# Shaping a nanobody against a putative Eubacteriales toxin

The target is the toxin component of a putative toxin-antitoxin system from Eubacteriales, or possibly one domain of it.

Target sequence: MKNIHDILLEFSQEVRQLFGDKLTKIILYGSYARGEQRENSDVDIMILADIEPEEVSYYADKAFDIAYKFELRFQIEINPNIQSIKVYEKWKTAYPFFMNLKRMGLRYEPRYLRKRTCQV

Starting nanobody: QGQLVESGGGLVQPGGSLRLSCADAGDTISNYDMAWYRQAPGKERELVARITSDDSAMYADFVKGRFTISRDNAKSTLYLQMNSLKPEDTAMYYCARYERNVNISRTAYWGQGTRVTVSA

Structure prediction before any mutation:
């Protein structure tokens, strides 16, 4: 009965505040993106940002703090994954995980929701 | 794989108190995010409380100030102090360890649980 899309829009707004202008994309992937989620499924979120690889741990720690607030408030587990946009763009047509993210992920932004449906 | 062991559960009357403990045999908990979950028969698992590696504590709304999560790094032990217990708190209580900054989904490592029964 909770509306996962509204929850993820709120989450995305806090993520935008964390990353500021460095935020590039927020992508839902995994079972929730495929519509195959179960009651105990994690919500898998990729956060792509214009950051150096050395900064990933710093931002990941902060993103987990945001996720924990939403987990306790809504009783859903959010699994944030932080990646440099440079790394993603370089390998998105070569690594199977990035290819699946590109093909099947649902993009979230604070002002609008954009979906990518699974083609195969 | 580390084995988390919970203890301290039991039978208690409404309004009573219990202190749950969780230790990782052969390992430390001091650098991990930790959590307490509970599950009553026939119900979904609920996140009760989390404590981050830097000791920031967060609670589900139903706790309403009755429970306190803490850790003792010298003893490598996680605690849940439960006060003003209600029949609704009857459940198996599980401690869990969570790793941050993992690109591949990792489940939390769970203990076997300790039973809490609150009844007159």
């Amino acid at each position: 009965m909770k509306n996962i899309h509204d929850i993820l829009l709120e989450f995305s707004q806090e993520v935008r505040q964390l990353f500021g202008d460095k935020l590039t994309k927020i992508i839902l992937y995994g079972s929730y993106a495929r519509g195959e989620q179960r009651e105990n499924s994690d919500v898998d979120i990729m956060i792509l940002a214009d950051i150096e690889p050395e900064e990933v741990s710093y931002y990941a720690d902060k993103a987990f703090d945001i996720a924990y607030k939403f987990e306790l408030r809504f009783q859903i587990e959010i699994n944030p994954n932080i990646q440099s946009i440079k790394v993603y763009e370089k390998w998105k047509t070569a690594y199977p995980f990035f290819m699946n993210l590109k093909r099947m992920g649902l993009r979230y932004e604070p002002r609008y929701l954009r979906k990518r449906t699974c083609q195969v | 794989q580390g084995q988390l062991v919970e203890s301290g559960g039991g039978l208690v009357q409404p309004g009573g108190s219990l202190r749950l403990s969780c230790a990782d045999a052969g390992d430390t908990i001091s650098n991990y995010d930790m959590a307490w979950y509970r599950q009553a028969p026939g119900k979904e698992r609920e996140l009760v409380a989390r404590i981050t590696s830097d000791d920031s504590a967060m609670y589900a709304d139903f706790v309403k100030g009755r429970f306190t999560i803490s850790r003792d790094n010298a003893k490598s032990t996680l605690y849940l102090q439960m006060n003003s217990l209600k029949p609704e708190d009857t459940a198996m209580y599980y401690c869990a360890r969570y790793e941050r900054n993992v690109n591949i989904s990792r489940t939390a490592y769970w203990g076997q649980g300790t039973r809490v029964t609150v009844s007159a």

The site centres on a target helix that mixes acidic D61, D65 and E71 with greasy or aromatic F64, Y68 and L72. The nanobody's D33, R50, T52 and M58 gather around the target's Y68. Numbering is sequential along each chain, with no antibody scheme applied. All structures and binding effects here come from computation rather than experiment.

## Round 1

What does Y98F + R100L do in CDR3?

It scores far below the starting design, which remains the running best. The binder's R100 forms salt bridges with target D61 and D65 and rests against F64, while its Y98 only grazes target Y68. The variant cannot be placed reliably. Losing a positive charge beside those acids is a likely cause, though neither mutation is tested alone.

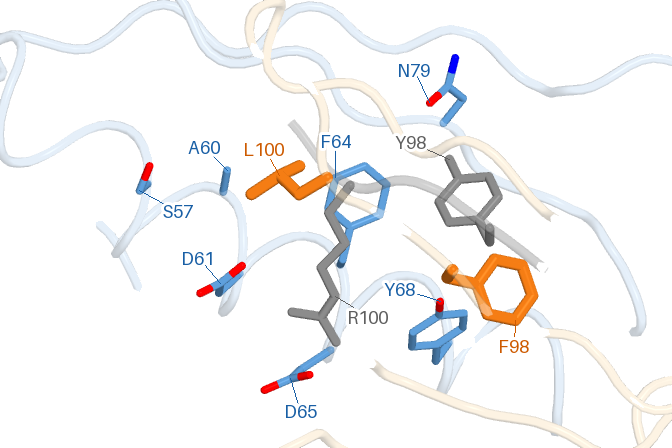
Y98F + R100L near target D61, F64, D65 and Y68, with old side chains gray, new ones orange and target residues blue. These views use one predicted model apiece and draw its polar contacts as dashes; some don't hold up in repeat predictions, and the text doesn't count them.

## Round 2

How does D33E + Y59K fare?

The pair is predicted to impair binding severely. In CDR1, D33 lies against target Y68 and hydrogen-bonds to it, whereas Y59 in CDR2 just brushes target L72. Glutamate keeps the charge but may be too long for that hydrogen bond. With no dependable model of the complex, K59 cannot be ruled out as a cause.

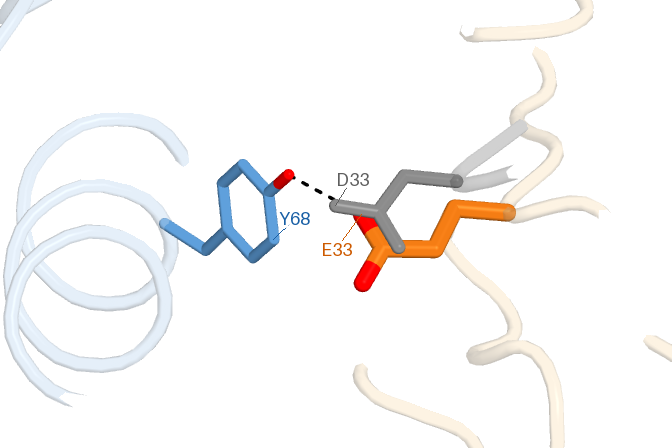
D33E beside target Y68.

## Round 3

What about D33G alone?

It scores below the running best, and its position on the target is uncertain. Glycine has no side chain to offer target Y68 and also loosens the backbone, so the aspartate itself appears to matter.

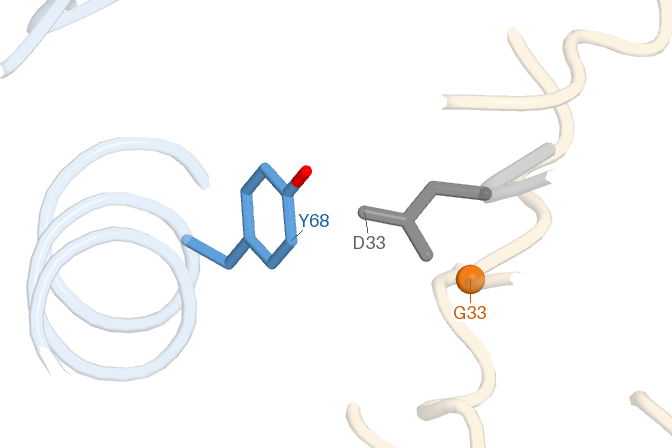
D33G next to target Y68.

## Round 4

What is the effect of Y59L?

Predicted binding is essentially unchanged, and the mutation is not kept. Leucine skims target L72 just as tyrosine does, suggesting that this CDR2 position contributes little.

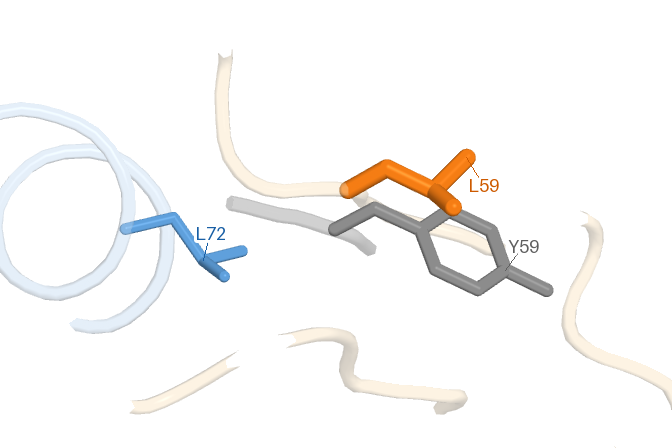
Y59L near target L72.

## Round 5

How does D33L + T52L compare?

It scores far lower, with no trustworthy arrangement of the complex. Both D33 in CDR1 and T52 in CDR2 sit against target Y68. Leucines remove their hydrogen-bonding groups and add bulk, which may crowd the ring.

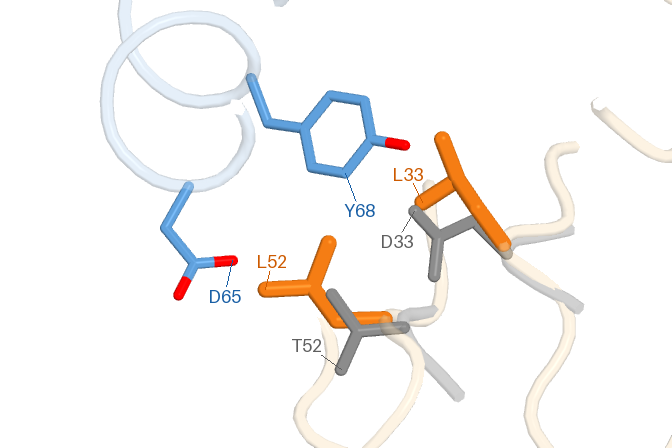
D33L + T52L overlaid on the earlier design's pose, with target D65 and Y68.

## Round 6

What comes of Y59I + N103G?

The pair scores about level with the running best, which stays in place. Binder position 59 still grazes target L72, and position 103 in CDR3 remains at the fringe of target N81 and I82. Neither old side chain seems to have much contact to lose.

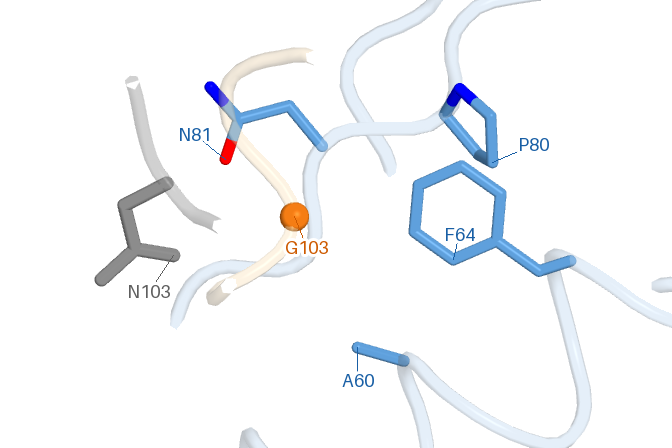
N103G near target P80 and N81, with the old binder overlaid on the new pose.

## Round 7

Where does D33Y + Y59M land?

Far below the running best. The variant has no reliable placement, but a bulky ring at binder position 33 plausibly disrupts the fit with target Y68. Since position 59 tolerates leucine and isoleucine, D33Y is the likelier cause.

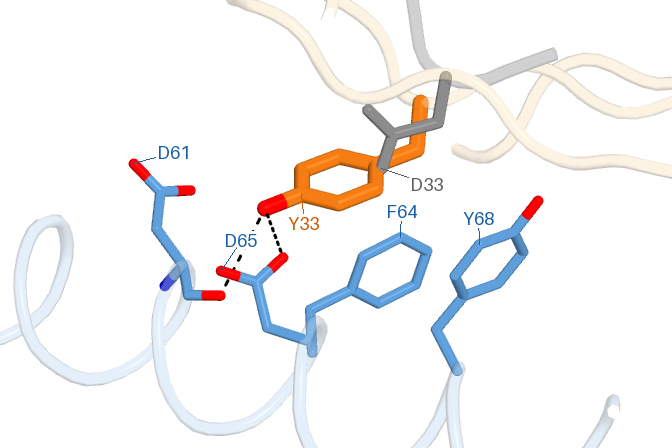
D33Y with target D61, F64, D65 and Y68.

## Round 8

What happens with Y98K + I104F in CDR3?

The pair is predicted to improve binding and becomes the running best. Where Y98 only brushes target Y68, K98 lies along target F64 and Y68, forms a salt bridge with E77 and hydrogen-bonds to N79. Lysine's carbon chain and charged tip seem well matched to this aromatic, acidic patch. The binder's position 104 has no lasting contact before or after, though a contribution from it cannot be excluded.

Elsewhere, binder Y37 gains a hydrogen bond to target E71, and binder S105 meets target N79. The binder's T52 leaves target Y68, and its R100 loses the salt bridge to target D61.

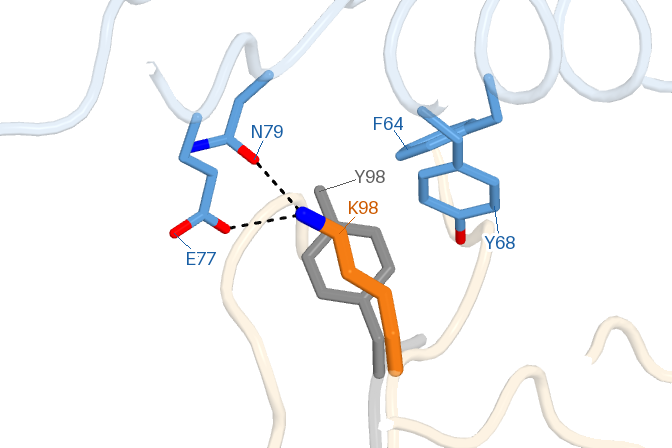
Y98K among target F64, Y68, E77 and N79.

## Round 9

How does the design respond to M58L + S105Y?

It scores far below the running best and cannot be modelled on the target with confidence. In CDR2, M58 covers target Y68 and L72, while S105 in CDR3 sits against target N79. Tyrosine may be too large for the serine's place, or branched leucine may fit the helix less well than flexible methionine.

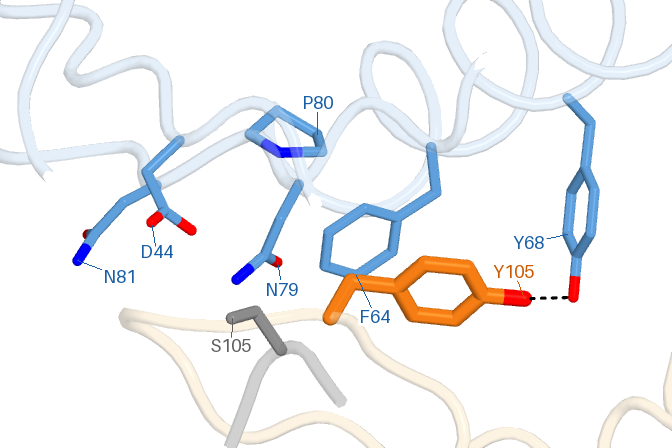
S105Y near target D44, F64, Y68 and N79.

## Round 10

What does N103Y do alone?

It makes no real difference to predicted binding and is not carried forward. A glancing contact with target N81 becomes a backbone hydrogen bond, but the new ring finds no steady packing. Binder R100 regains its salt bridge to target D61 while binder S105 slips off target N79, so the changes may cancel.

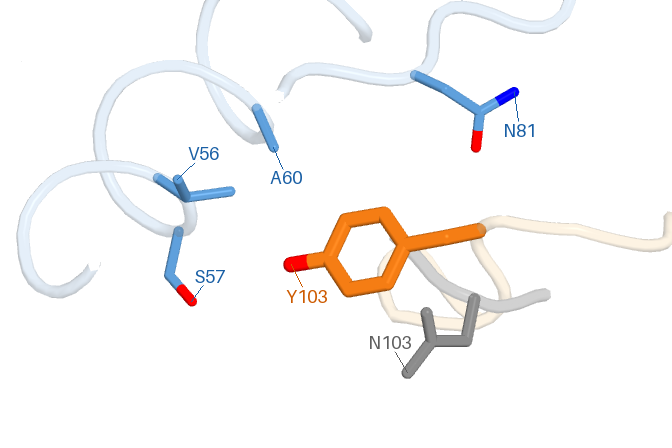
N103Y with target V56, S57, A60 and N81.

## Round 11

What follows from M58F?

It scores above the running best and replaces it. Phenylalanine keeps methionine's contacts with target Y68 and L72 and extends to D65 and K69. A broad, flat ring probably covers this face of the helix more fully.

The binder's T52 also returns to target Y68, while its R100 stops packing against target D61. Binder Y37 and K98 trade partners, with Y37 now hydrogen-bonding to target E77 and K98 pairing with target E71.

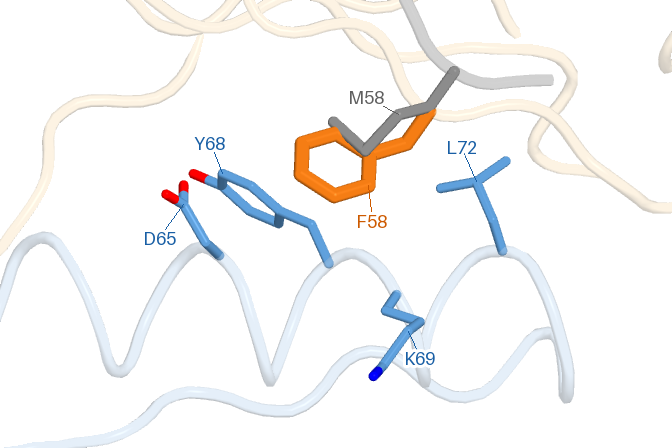
M58F beside target D65, Y68, K69 and L72.

## Round 12

How does V102A fare in CDR3?

It scores about the same, so valine stays. Alanine makes a backbone hydrogen bond to target N81 where valine has no consistent contact. Such a bond needs no particular side chain, and here it brings no evident gain.

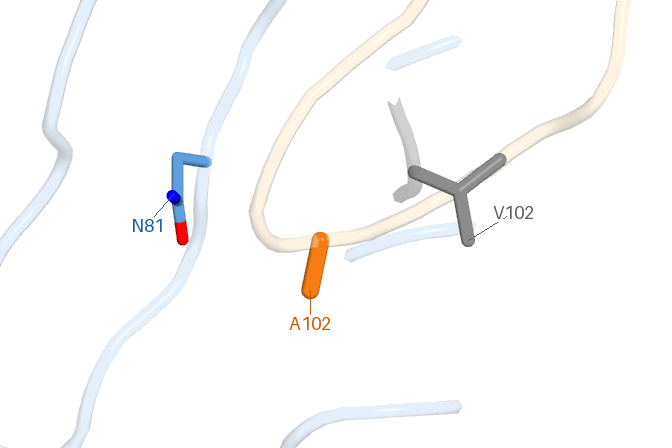
V102A near target N81, with the old binder overlaid on the new pose.

## Round 13

What about F58N + Y59N?

This pair is predicted to impair binding. Small, polar N58 touches only target L72, giving up D65, Y68 and K69, while binder position 59 remains peripheral. The binder's Y37 and K98 also revert to their earlier partners. The lost coverage at position 58 is the most plausible explanation.

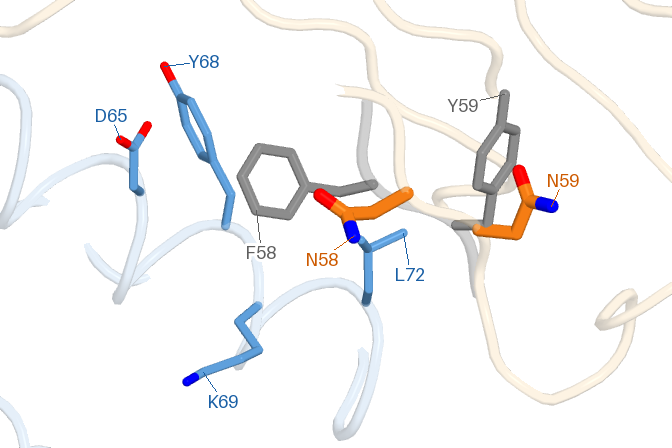
F58N + Y59N with target D65, Y68, K69 and L72.

## Round 14

What does T52Y + Y59W do in CDR2?

It scores far below the running best, and no convincing complex emerges. The binder's compact T52 fits against target Y68, where another ring may lack room. Tryptophan at position 59 could also interfere, so the cause stays open.

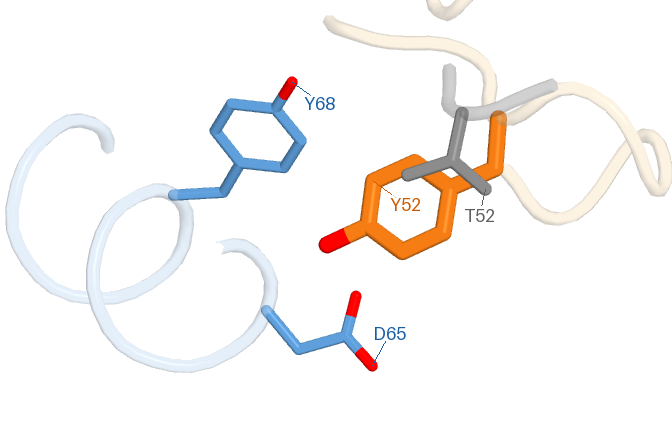
T52Y beside target D65 and Y68.

## Round 15

Where does D55G + N103Y land?

Above the running best, so both mutations are carried forward. Binder N103 has no stable contact at this stage, but Y103 settles against target Y95 and F97 and makes a backbone hydrogen bond to Y29. Its neighbours engage too: V102 forms backbone hydrogen bonds with target N79 and N81, and F104 meets target Y29.

Ring-against-ring packing is an appealing explanation, yet N103Y alone is neutral in round 10. It may need F58, acquired since, or G55. That CDR2 position has no steady target contact before or after, although removing its negative charge could ease the approach to an acidic surface.

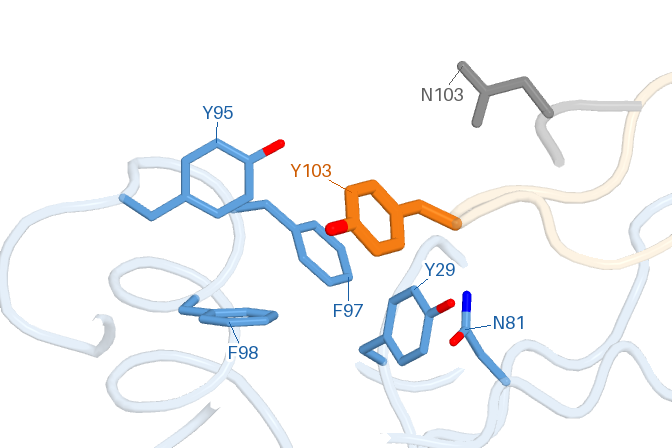
N103Y among target Y29, N81, Y95, F97 and F98, with the old binder overlaid on the new pose.

## Round 16

What is the effect of R50N + S105Y?

The pair is predicted to impair binding greatly and is dropped. In CDR2, N50 still touches target Y68 but lacks arginine's salt bridge to E71. The binder's S105 by now hydrogen-bonds to target D42, lies against D42 and N79, and has a backbone hydrogen bond with D44. Tyrosine exchanges all of this for contact with target F64 and Y68.

Binder Y37 shifts from target E77 to E71, binder E46 reaches target Q75, and binder T52 leaves target Y68. The new packing apparently cannot replace the lost polar bonds, though either mutation could be responsible.

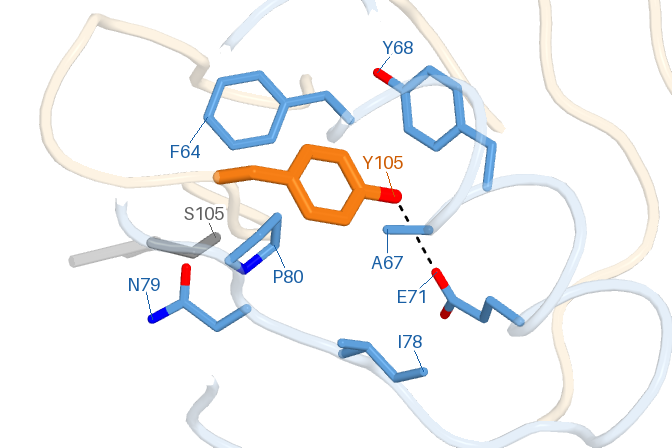
S105Y near target F64, Y68, E71 and N79, with the old binder overlaid on the new pose.

## Which design comes out best?

The design from round 15, carrying D55G + M58F + Y98K + N103Y + I104F, scores far above the start. Its interface is predicted with moderate confidence.

Final nanobody: QGQLVESGGGLVQPGGSLRLSCADAGDTISNYDMAWYRQAPGKERELVARITSDGSAFYADFVKGRFTISRDNAKSTLYLQMNSLKPEDTAMYYCARKERNVYFSRTAYWGQGTRVTVSA

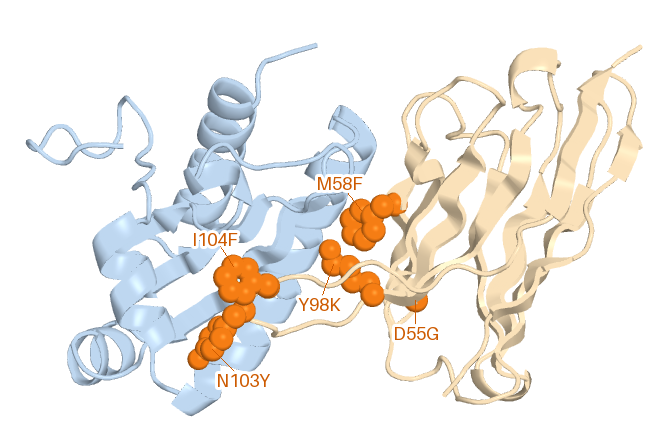
The final complex, with the target pale blue, the binder pale orange and side chains that differ from the start as orange spheres.

## What does this target want from a binder?

The predictions favor a snug collar around target Y68, built from aspartate at binder position 33, arginine at 50, compact threonine at 52 and phenylalanine at 58. Single mutations support the choices at 33 and 58 most directly. Framework L47 covers the neighbouring target E71 and L72.

They also favor positive charges facing the target's acids. In the final model, binder R45, R50, K98 and R100 pair with target E77, E71, D42 and D61, respectively. In CDR3, aromatic Y103 and F104 meet the target's patch of Y29, Y95 and F97, while V102 and small, polar S105 supply hydrogen bonds.

The predictions argue against replacing binder D33. With less certainty, because those mutations come in pairs, they also argue against removing the charges at 50 or 100, putting a small polar residue at 58, or adding bulk at 52 or 105.